The binder covered a largely helical surface of its target, a NifU family protein from Erysipelotrichaceae, with lysines on one stretch, glutamates on another, and exposed tyrosine and leucine side chains nearby.

Target sequence: MNEKKVEKVLDKIRPYIQRDGGDVTLDHLQDDIAYVRFHGACVGCMSLDATFYGGIRDLLLEELPQLRDVRIISDNMY

Starting antibody Fv: VH: EVQLEQSGAELMKPGASVKISCKATGYTSKANMIEWIKQRPGHSLEWIGEIILKLGAEYYNEKVKGKVTFTADASSNTAYMQLSSLTSEDSAVYYCARLIGSNIYWGQGTTLTVSS VL: DIELTQSPATLSVTPGDSVSLSCRASQSIDDDLHWYQQKSHESPRLLIKYATELASGIPSRFSGSGSGTDFTLSINSVETEDFGVYFCQQDGRPPYTFGGGTKLDIK

Computed backbone of the complex, before any changes:
Amino acid sequence: MNEKKVEKVLDKIRPYIQRDGGDVTLDHLQDDIAYVRFHGACVGCMSLDATFYGGIRDLLLEELPQLRDVRIISDNMY
Amino acid sequence: EVQLEQSGAELMKPGASVKISCKATGYTSKANMIEWIKQRPGHSLEWIGEIILKLGAEYYNEKVKGKVTFTADASSNTAYMQLSSLTSEDSAVYYCARLIGSNIYWGQGTTLTVSS
Amino acid sequence: DIELTQSPATLSVTPGDSVSLSCRASQSIDDDLHWYQQKSHESPRLLIKYATELASGIPSRFSGSGSGTDFTLSINSVETEDFGVYFCQQDGRPPYTFGGGTKLDIK
């Protein structure tokens, strides 16, 4: 699995996150586990809940079947 | 394997609206990205945008802003594209496509003819 | 938007000839360029992904080269089933764009 392929899938969702003042980046890829980081001040202003993050995780795993897992990190998640 | 079945050809008058469907079969109903592409006769392909069915997330080419609306029915794995205020420039074959991993699956195309 | 310029517009060849089709991007797109074949009244068929990678089920007579702005699709020993239109497509920067196409006529 390489990071460019993960970034391609993230590019398809990044505009939706950016419309609400956030961003999403691939933090790193280790042992076929993608660590994805959400940025920005939008946690309190957006409906980015566990269902949305789970949907993104499921999307990445479906689009990149060689991934073992996706772990989602948010700068503003509590 | 994945198959994309599009709705049939449409003959429309200027000013009308039309809705084209794209149903995915042969794959589970997880979140799917569906791309929409336009091809006018004798022209190249033009990317319209995409929808992620389970998230209802949509991205449009700026060139089609206000002309095109994507919707979806995740329970039936069907994506829809609506074109409004039809003109002769909307006459084209419209494709849906699905990229999974390194493979791409195309619908058979839907021919739209707008006759003045 | 990134413009993809394909040349030549039309290429007439005899089966057995080897040919090269050009695609030039208006800005660098690294290797985010893909090649499609489209036959009359059919959906496009992916041939080459990421400039050089042969897609599944595509005969080895097809190959791709290039990076940055200059890309080439090569067909070694053209066969009669190869006629049609060939498009390059980029997905390095939205909106994704296609070249104008090269028509390959078998003569």
């Amino acid at each position: 699995m390489n990071e460019k392929k993960v970034e391609k899938v993230l590019d398809k969702i990044r505009p939706y996150i950016q419309r609400d003042g956030g961003d999403v980046t691939l933090d790193h890829l280790q042992d076929d586990i993608a660590y994805v980081r959400f940025h920005g001040a939008c946690v309190g202003c957006m409906s980015l809940d566990a269902t949305f993050y789970g949907g993104i995780r499921d999307l990445l795993l479906e689009e990149l079947p060689q991934l073992r897992d996706v772990r989602i990190i948010s700068d503003n998640m509590y | 394997e994945v198959q994309l079945e599009q709705s049939g050809a449409e003959l429309m008058k200027p000013g009308a609206s039309v809705k084209i469907s794209c149903k995915a079969t042969g794959y589970t109903s997880k979140a799917n990205m569906i791309e929409w592409i336009k091809q006018r006769p004798g022209h190249s392909l033009e990317w319209i945008g995409e929808i992620i069915l389970k998230l209802g997330a949509e991205y449009y080419n700026e060139k089609v802003k206000g002309k095109v609306t994507f919707t979806a029915d995740a329970s039936s794995n069907t994506a829809y594209m609506q074109l409004s205020s039809l003109t002769s420039e909307d006459s084209a074959v419209y494709y849906c496509a699905r990229l999974i991993g390194s493979n791409i699956y195309w619908g058979q195309g839907t021919t739209l003819t707008v006759s003045s | 938007d990134i413009e993809l310029t394909q040349s030549p517009a039309t290429l007439s060849v005899t089966p057995g000839d080897s040919v090269s089709l050009s695609c030039r991007a208006s800005q660098s797109i690294d290797d985010d360029l893909h090649w499609y074949q489209q036959k009359s009244h059919e959906s496009p068929r992916l041939l080459i992904k990421y400039a050089t990678e042969l897609a599944s089920g595509i005969p080895s007579r097809f190959s791709g080269s290039g990076s940055g702005t200059d890309f080439t699709l090569s067909i070694n020993s053209v066969e009669t089933e190869d006629f049609g239109v060939y498009f390059c497509q980029q997905d390095g920067r939205p909106p994704y764009t296609f070249g104008g196409g090269t028509k390959l006529d078998i003569k």

All structures and changes in binding came from computational prediction, and none was measured in the lab. Binder residues are marked HC (heavy chain) or LC (light chain), and unmarked residues belong to the target. Numbering is sequential along each chain.

At the start, LC D31, LC D32, LC D91 and HC E35 formed salt bridges with the lysine cluster of K4, K8 and K12, while HC R98 paired with E62 and E63. Each design was compared with the best so far, the incumbent.

## Design 1: LC D32→Y

Predicted affinity increased greatly with LC D32→Y, and this design became the incumbent. The aspartate in CDR-L1 had formed salt bridges with K4 and K8, whereas tyrosine lay against K8 and D11 and hydrogen-bonded to D11. A ring with a hydroxyl may suit this mixed-charge patch better than an acid. Elsewhere, HC E50 and HC I52 gained contact with Y16, while HC E35 lost its bridge to K12.

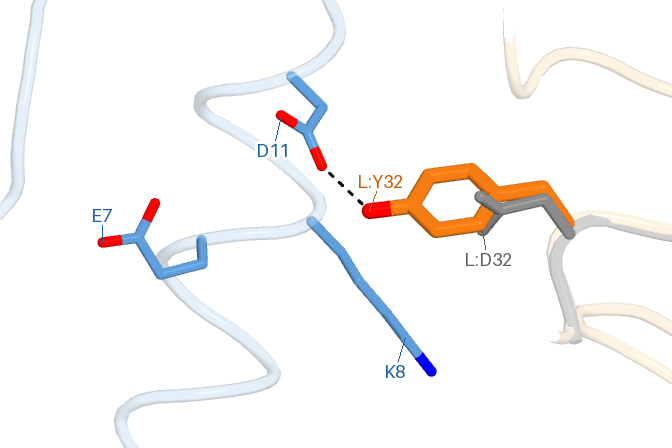
LC D32→Y near E7, K8 and D11, with the old binder laid onto the new pose (old side chain gray, new orange, target residues blue). Here and below, any dashes link polar atoms that lie close in one sampled model; the text follows the consensus of the predictions, so the two can differ.

## Design 2: HC E58→L + LC Y50→S

This pair underperformed badly in silico. In CDR-H2, leucine lost the backbone hydrogen bond from HC E58 to R19. In CDR-L2, serine replaced aromatic packing against K8 with a hydrogen bond. Contacts with Y16 also disappeared, and either swap could have been responsible.

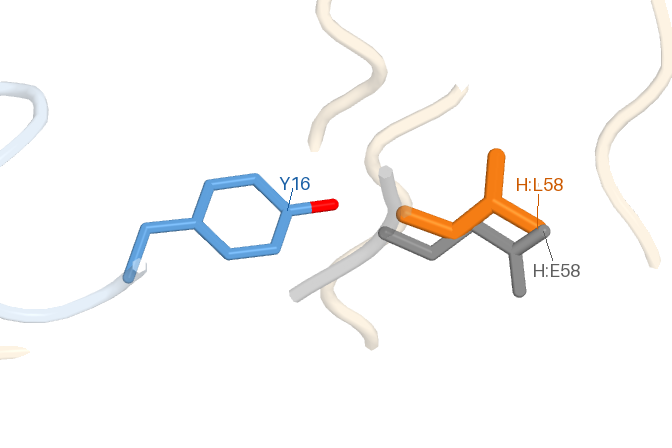
HC E58→L beside Y16.

## Design 3: HC K30→H

HC K30→H was predicted to weaken binding. The CDR-H1 lysine had made a backbone hydrogen bond to E62, while histidine only rested against it. Losing that bond, or a positive charge near an acidic patch, may explain the decline.

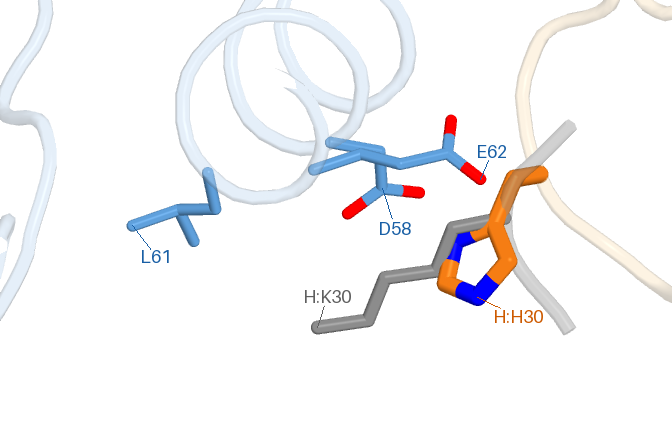
HC K30→H near D58, L61 and E62.

## Design 4: HC G101→R

HC G101→R outperformed the incumbent in silico and was carried forward. The CDR-H3 glycine had bonded to E62 backbone to backbone. Arginine still hydrogen-bonded to the E62 backbone and added a backbone bond to E63, its charge plausibly complementing both glutamates. LC D91 also gained a salt bridge with K12.

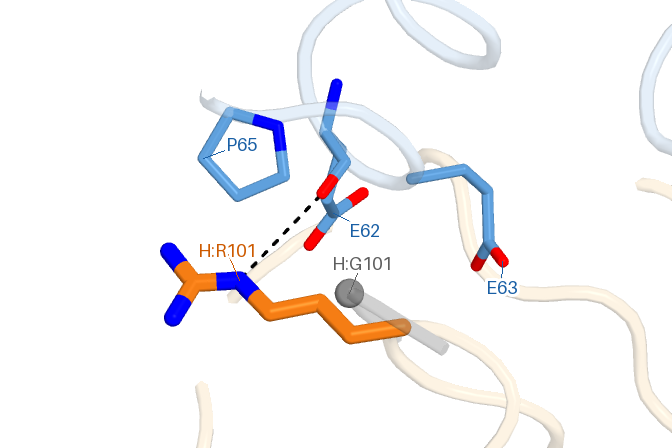
HC G101→R near E62, E63 and P65.

## Design 5: HC G56→R + HC E58→S

Together, these CDR-H2 swaps increased predicted affinity, and both were kept. Their own contacts did not explain why: HC position 56 had no stable contact before or after, and serine preserved the backbone bond to R19. Contacts in CDR-H1 changed, with HC N32 engaging L59 and E62 as HC Y27 and HC S29 released E62.

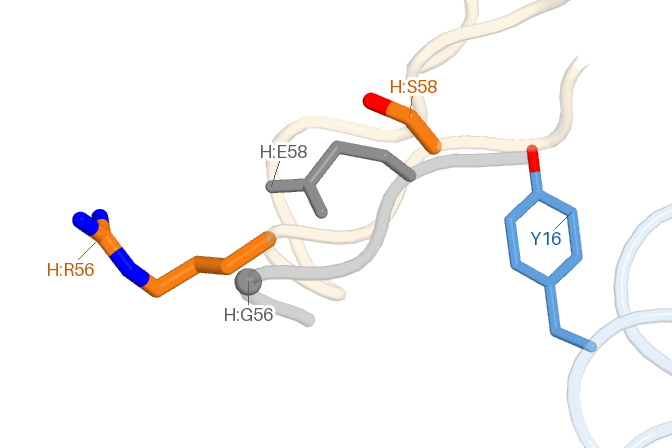
HC G56→R + HC E58→S, shown with Y16.

## Design 6: HC K54→I

HC K54→I left predicted affinity about level, so the incumbent stayed. Isoleucine kept this CDR-H2 position against G55 and D58 and reached L59, but gave up the salt bridge to E62. Added nonpolar contact may have offset the lost charge pair.

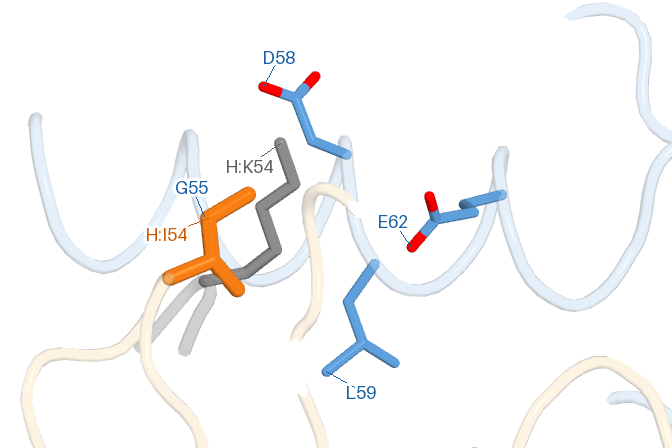
HC K54→I among G55, D58, L59 and E62.

## Design 7: HC S102→D

HC S102→D roughly tied in silico and was not adopted. Serine and aspartate both merely grazed E63, suggesting that this CDR-H3 position was too peripheral for the new charge to matter much.

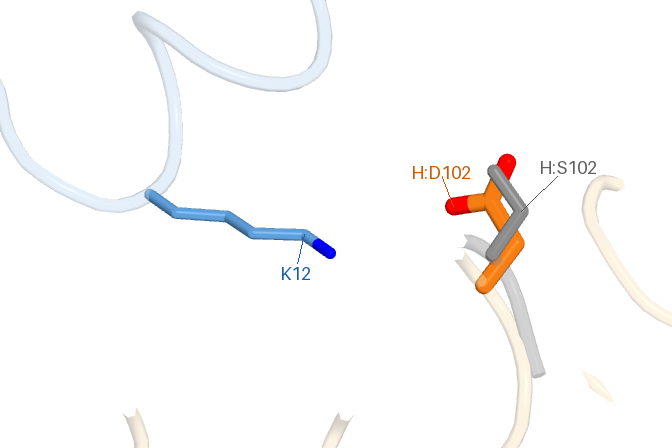
HC S102→D, shown with K12.

## Design 8: HC I51→L + LC Y32→F

Predicted affinity decreased sharply with this pair. HC I51 had only brushed Y16, while LC Y32 had hydrogen-bonded to D11. Phenylalanine's missing hydroxyl was therefore a suspect, but the complex could not be modelled reliably enough to read its contacts.

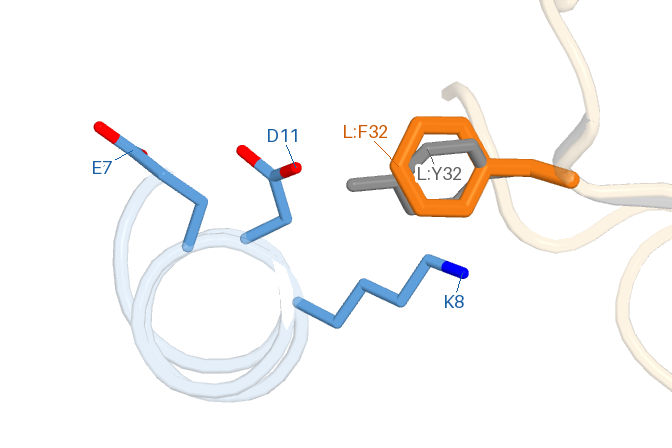
LC Y32→F near E7, K8 and D11, with the variant laid onto the incumbent's pose.

## Design 9: HC Y59→N + HC L99→G

These swaps were predicted to weaken binding greatly. HC Y59 in CDR-H2 had spanned P15, Y16 and R19, but the smaller asparagine reached only Y16. In CDR-H3, glycine gained a backbone bond to K12, which leucine had scarcely touched. Lost aromatic coverage or a looser loop could have outweighed that gain.

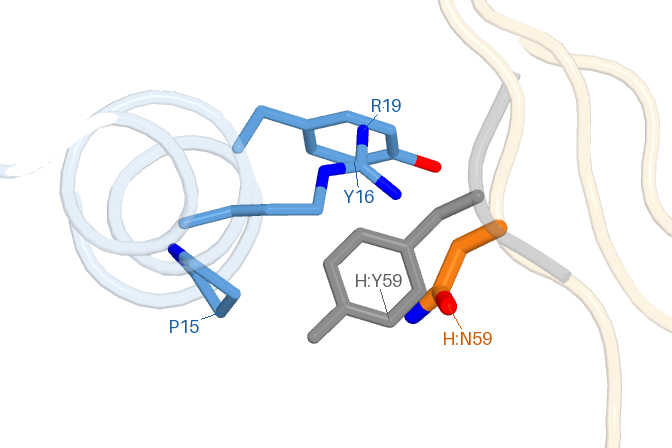
HC Y59→N against P15, Y16 and R19.

## Design 10: HC N32→S + HC E50→L

This combination underperformed in silico. The shorter serine in CDR-H1 lost asparagine's contact with L59 and hydrogen bond to E62. Leucine in CDR-H2 could supply neither glutamate's salt bridge to K12 nor its hydrogen bond to Y16. Both swaps removed polar contacts, so their effects could not be separated.

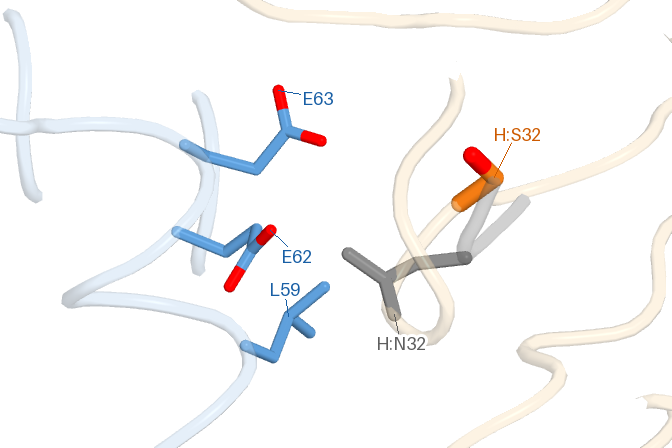
HC N32→S near L59, E62 and E63.

## Design 11: HC M33→I

Predicted affinity hardly moved with HC M33→I, and methionine was retained. Both side chains reached from CDR-H1 to K12, with isoleucine touching L59 in place of E63. Another nonpolar residue of similar size apparently sufficed.

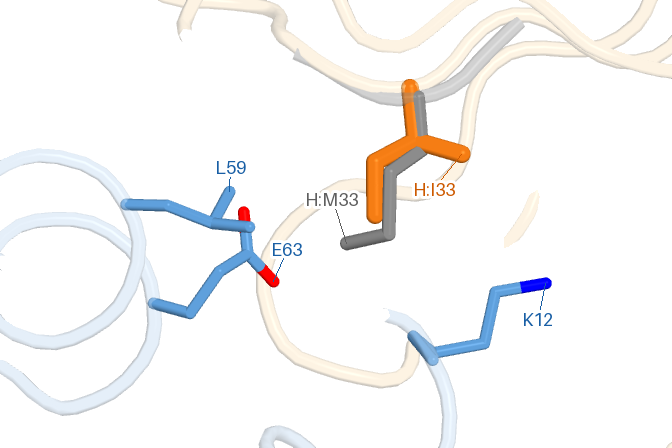
HC M33→I among K12, L59 and E63.

## Design 12: HC Y59→F + LC D31→W

This design underperformed severely in silico. It removed the hydroxyl from the ring covering P15, Y16 and R19, and replaced a CDR-L1 acid paired with K8 by bulky tryptophan. No trustworthy binding arrangement emerged, leaving the cause unresolved.

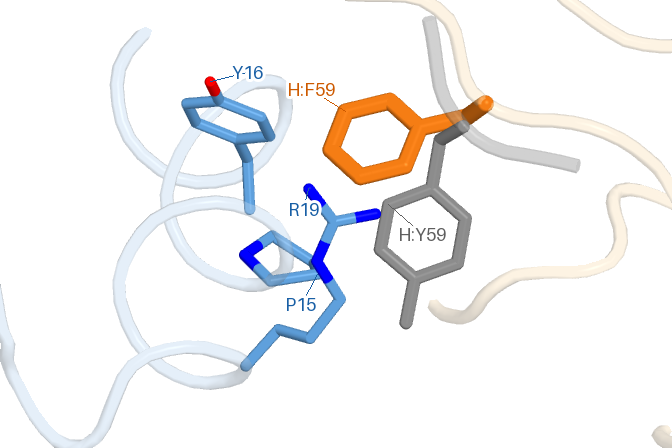
HC Y59→F, shown with P15, Y16 and R19.

## Design 13: HC K54→F + LC Y32→P

The two swaps decreased predicted affinity. Phenylalanine lost lysine's bridge to E62 and settled against T51, G55, I56 and L59, while proline kept none of tyrosine's hold on K8 and D11. The binder shifted on the target, and the new nonpolar contacts apparently did not cover the losses.

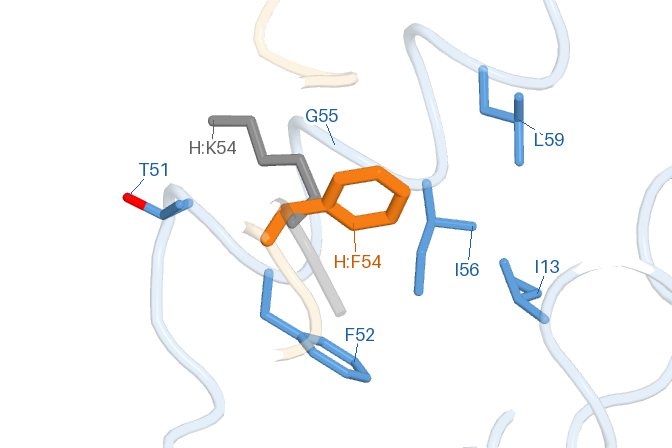
HC K54→F near T51, G55, I56 and L59, with the old binder laid onto the new pose.

## Design 14: HC N32→R + HC S58→I

A large decrease in predicted affinity followed these swaps. Arginine formed a salt bridge with E62 but lost asparagine's contact with L59, and isoleucine lost the backbone bond to R19. HC K54 switched its bridge from E62 to D58, so the arginine may simply have displaced an existing partner.

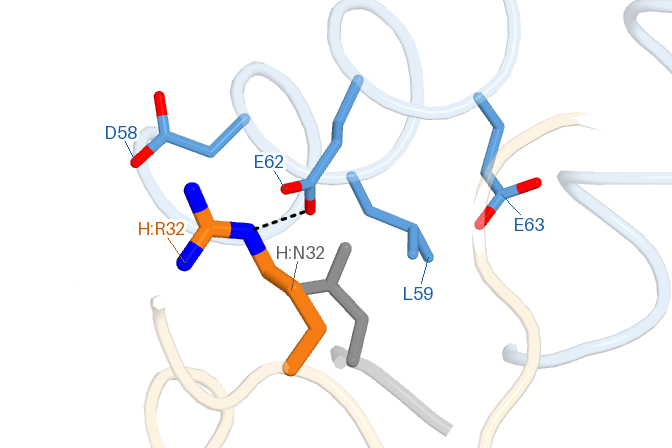
HC N32→R near D58, L59, E62 and E63.

## Design 15: HC M33→D

On its own, HC M33→D was predicted to weaken binding greatly. Methionine had nestled against K12 and E63, whereas aspartate made no lasting contact, even with the lysine. Given that isoleucine was tolerated, this site probably needed nonpolar bulk.

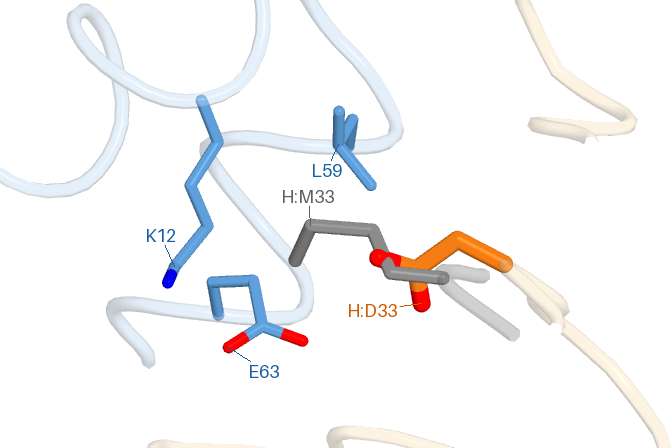
HC M33→D near K12, L59 and E63.

## Design 16: HC S58→E + LC Y32→G

This pair underperformed by a wide margin in silico. The restored glutamate kept the backbone bond to R19, but glycine had no side chain to offer K8 and D11. Losing tyrosine seemed the likelier cause, although the design also undid part of design 5.

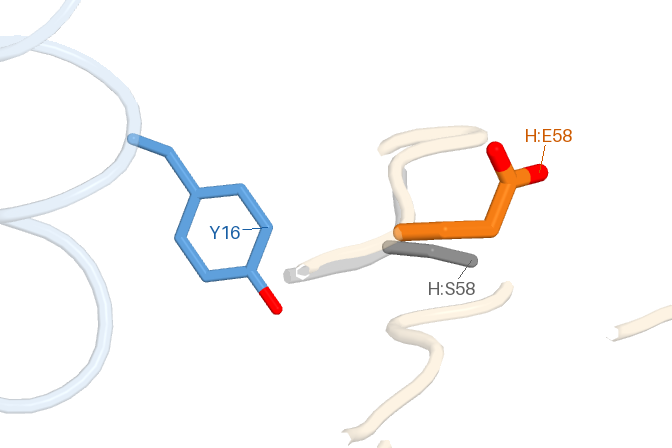
HC S58→E beside Y16.

## Design 17: LC Y32→E

LC Y32→E alone sharply decreased predicted affinity. Glutamate lay against K8 and formed a salt bridge with it, but lost D11, perhaps through charge repulsion. The binder shifted, and HC Y59 lost P15 and R19. As with the original aspartate, a charge pair seemed a poor substitute for tyrosine's contacts.

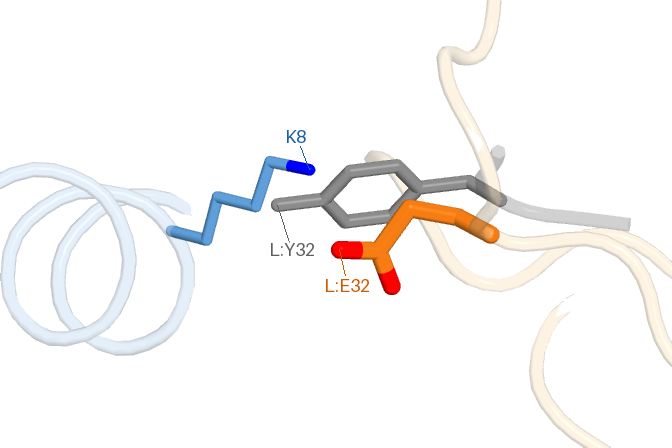
LC Y32→E beside K8, with the old binder laid onto the new pose.

## Design 18: HC I51→L + HC I52→N

Predicted affinity was essentially unchanged by these CDR-H2 swaps, and neither was kept. Like the isoleucines before them, leucine skimmed Y16 and asparagine pressed against it. Tolerance of HC I51→L here pointed toward LC Y32→F as the problem in design 8, without proving it.

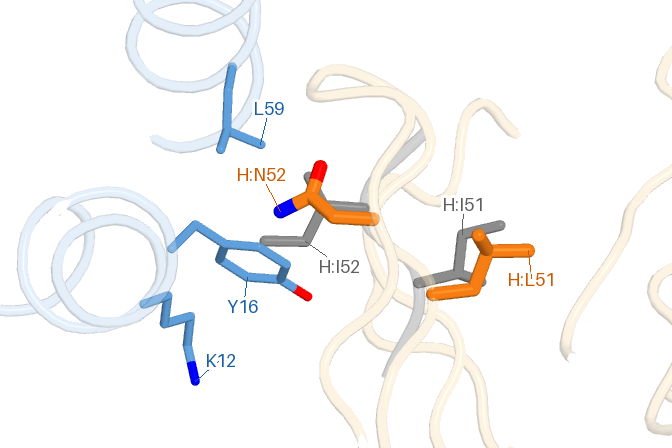
HC I51→L + HC I52→N near K12, Y16 and L59.

## What the predictions favored

Design 5 was the best overall and far outperformed the start in silico. It carried LC D32→Y + HC G101→R + HC G56→R + HC E58→S.

Final sequence: VH: EVQLEQSGAELMKPGASVKISCKATGYTSKANMIEWIKQRPGHSLEWIGEIILKLRASYYNEKVKGKVTFTADASSNTAYMQLSSLTSEDSAVYYCARLIRSNIYWGQGTTLTVSS VL: DIELTQSPATLSVTPGDSVSLSCRASQSIDDYLHWYQQKSHESPRLLIKYATELASGIPSRFSGSGSGTDFTLSINSVETEDFGVYFCQQDGRPPYTFGGGTKLDIK

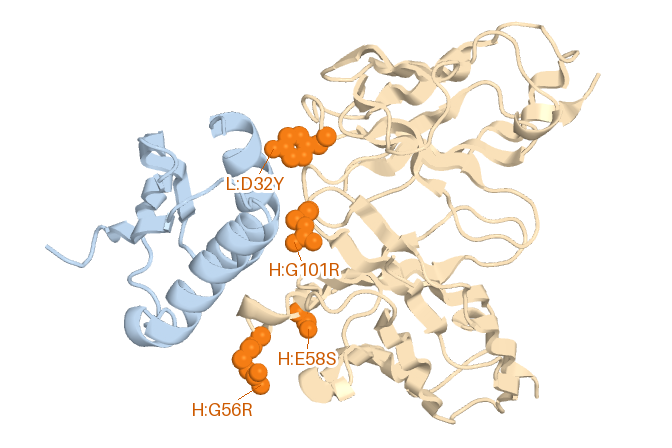
The final complex, with the target pale blue, the binder pale orange and side chains that differ from the start as orange spheres.

The clearest predicted preference was for tyrosine at LC position 32, covering K8 and hydrogen-bonding to D11. The favored interface also had acids at LC D31, HC E35 and HC E50 facing K8 or K12, an aromatic LC Y50 on K8, and HC Y59 across P15, Y16 and R19, though none of these was tested alone.

Around E62 and E63, the predictions favored arginine at HC position 101, with HC N32 supplying a hydrogen bond to E62. They called for a nonpolar side chain, methionine or isoleucine, at HC position 33 against K12. HC R56 and HC S58 were favored as a pair, while HC positions 51, 52, 54 and 102 each tolerated a swap.

The predictions argued against acids at LC position 32 and aspartate at HC position 33. More tentatively, they disfavored leucine or isoleucine at HC position 58 and smaller replacements for the interface tyrosines. On this charged surface, a new salt bridge was no guarantee of higher predicted affinity when it cost close packing and hydrogen bonds.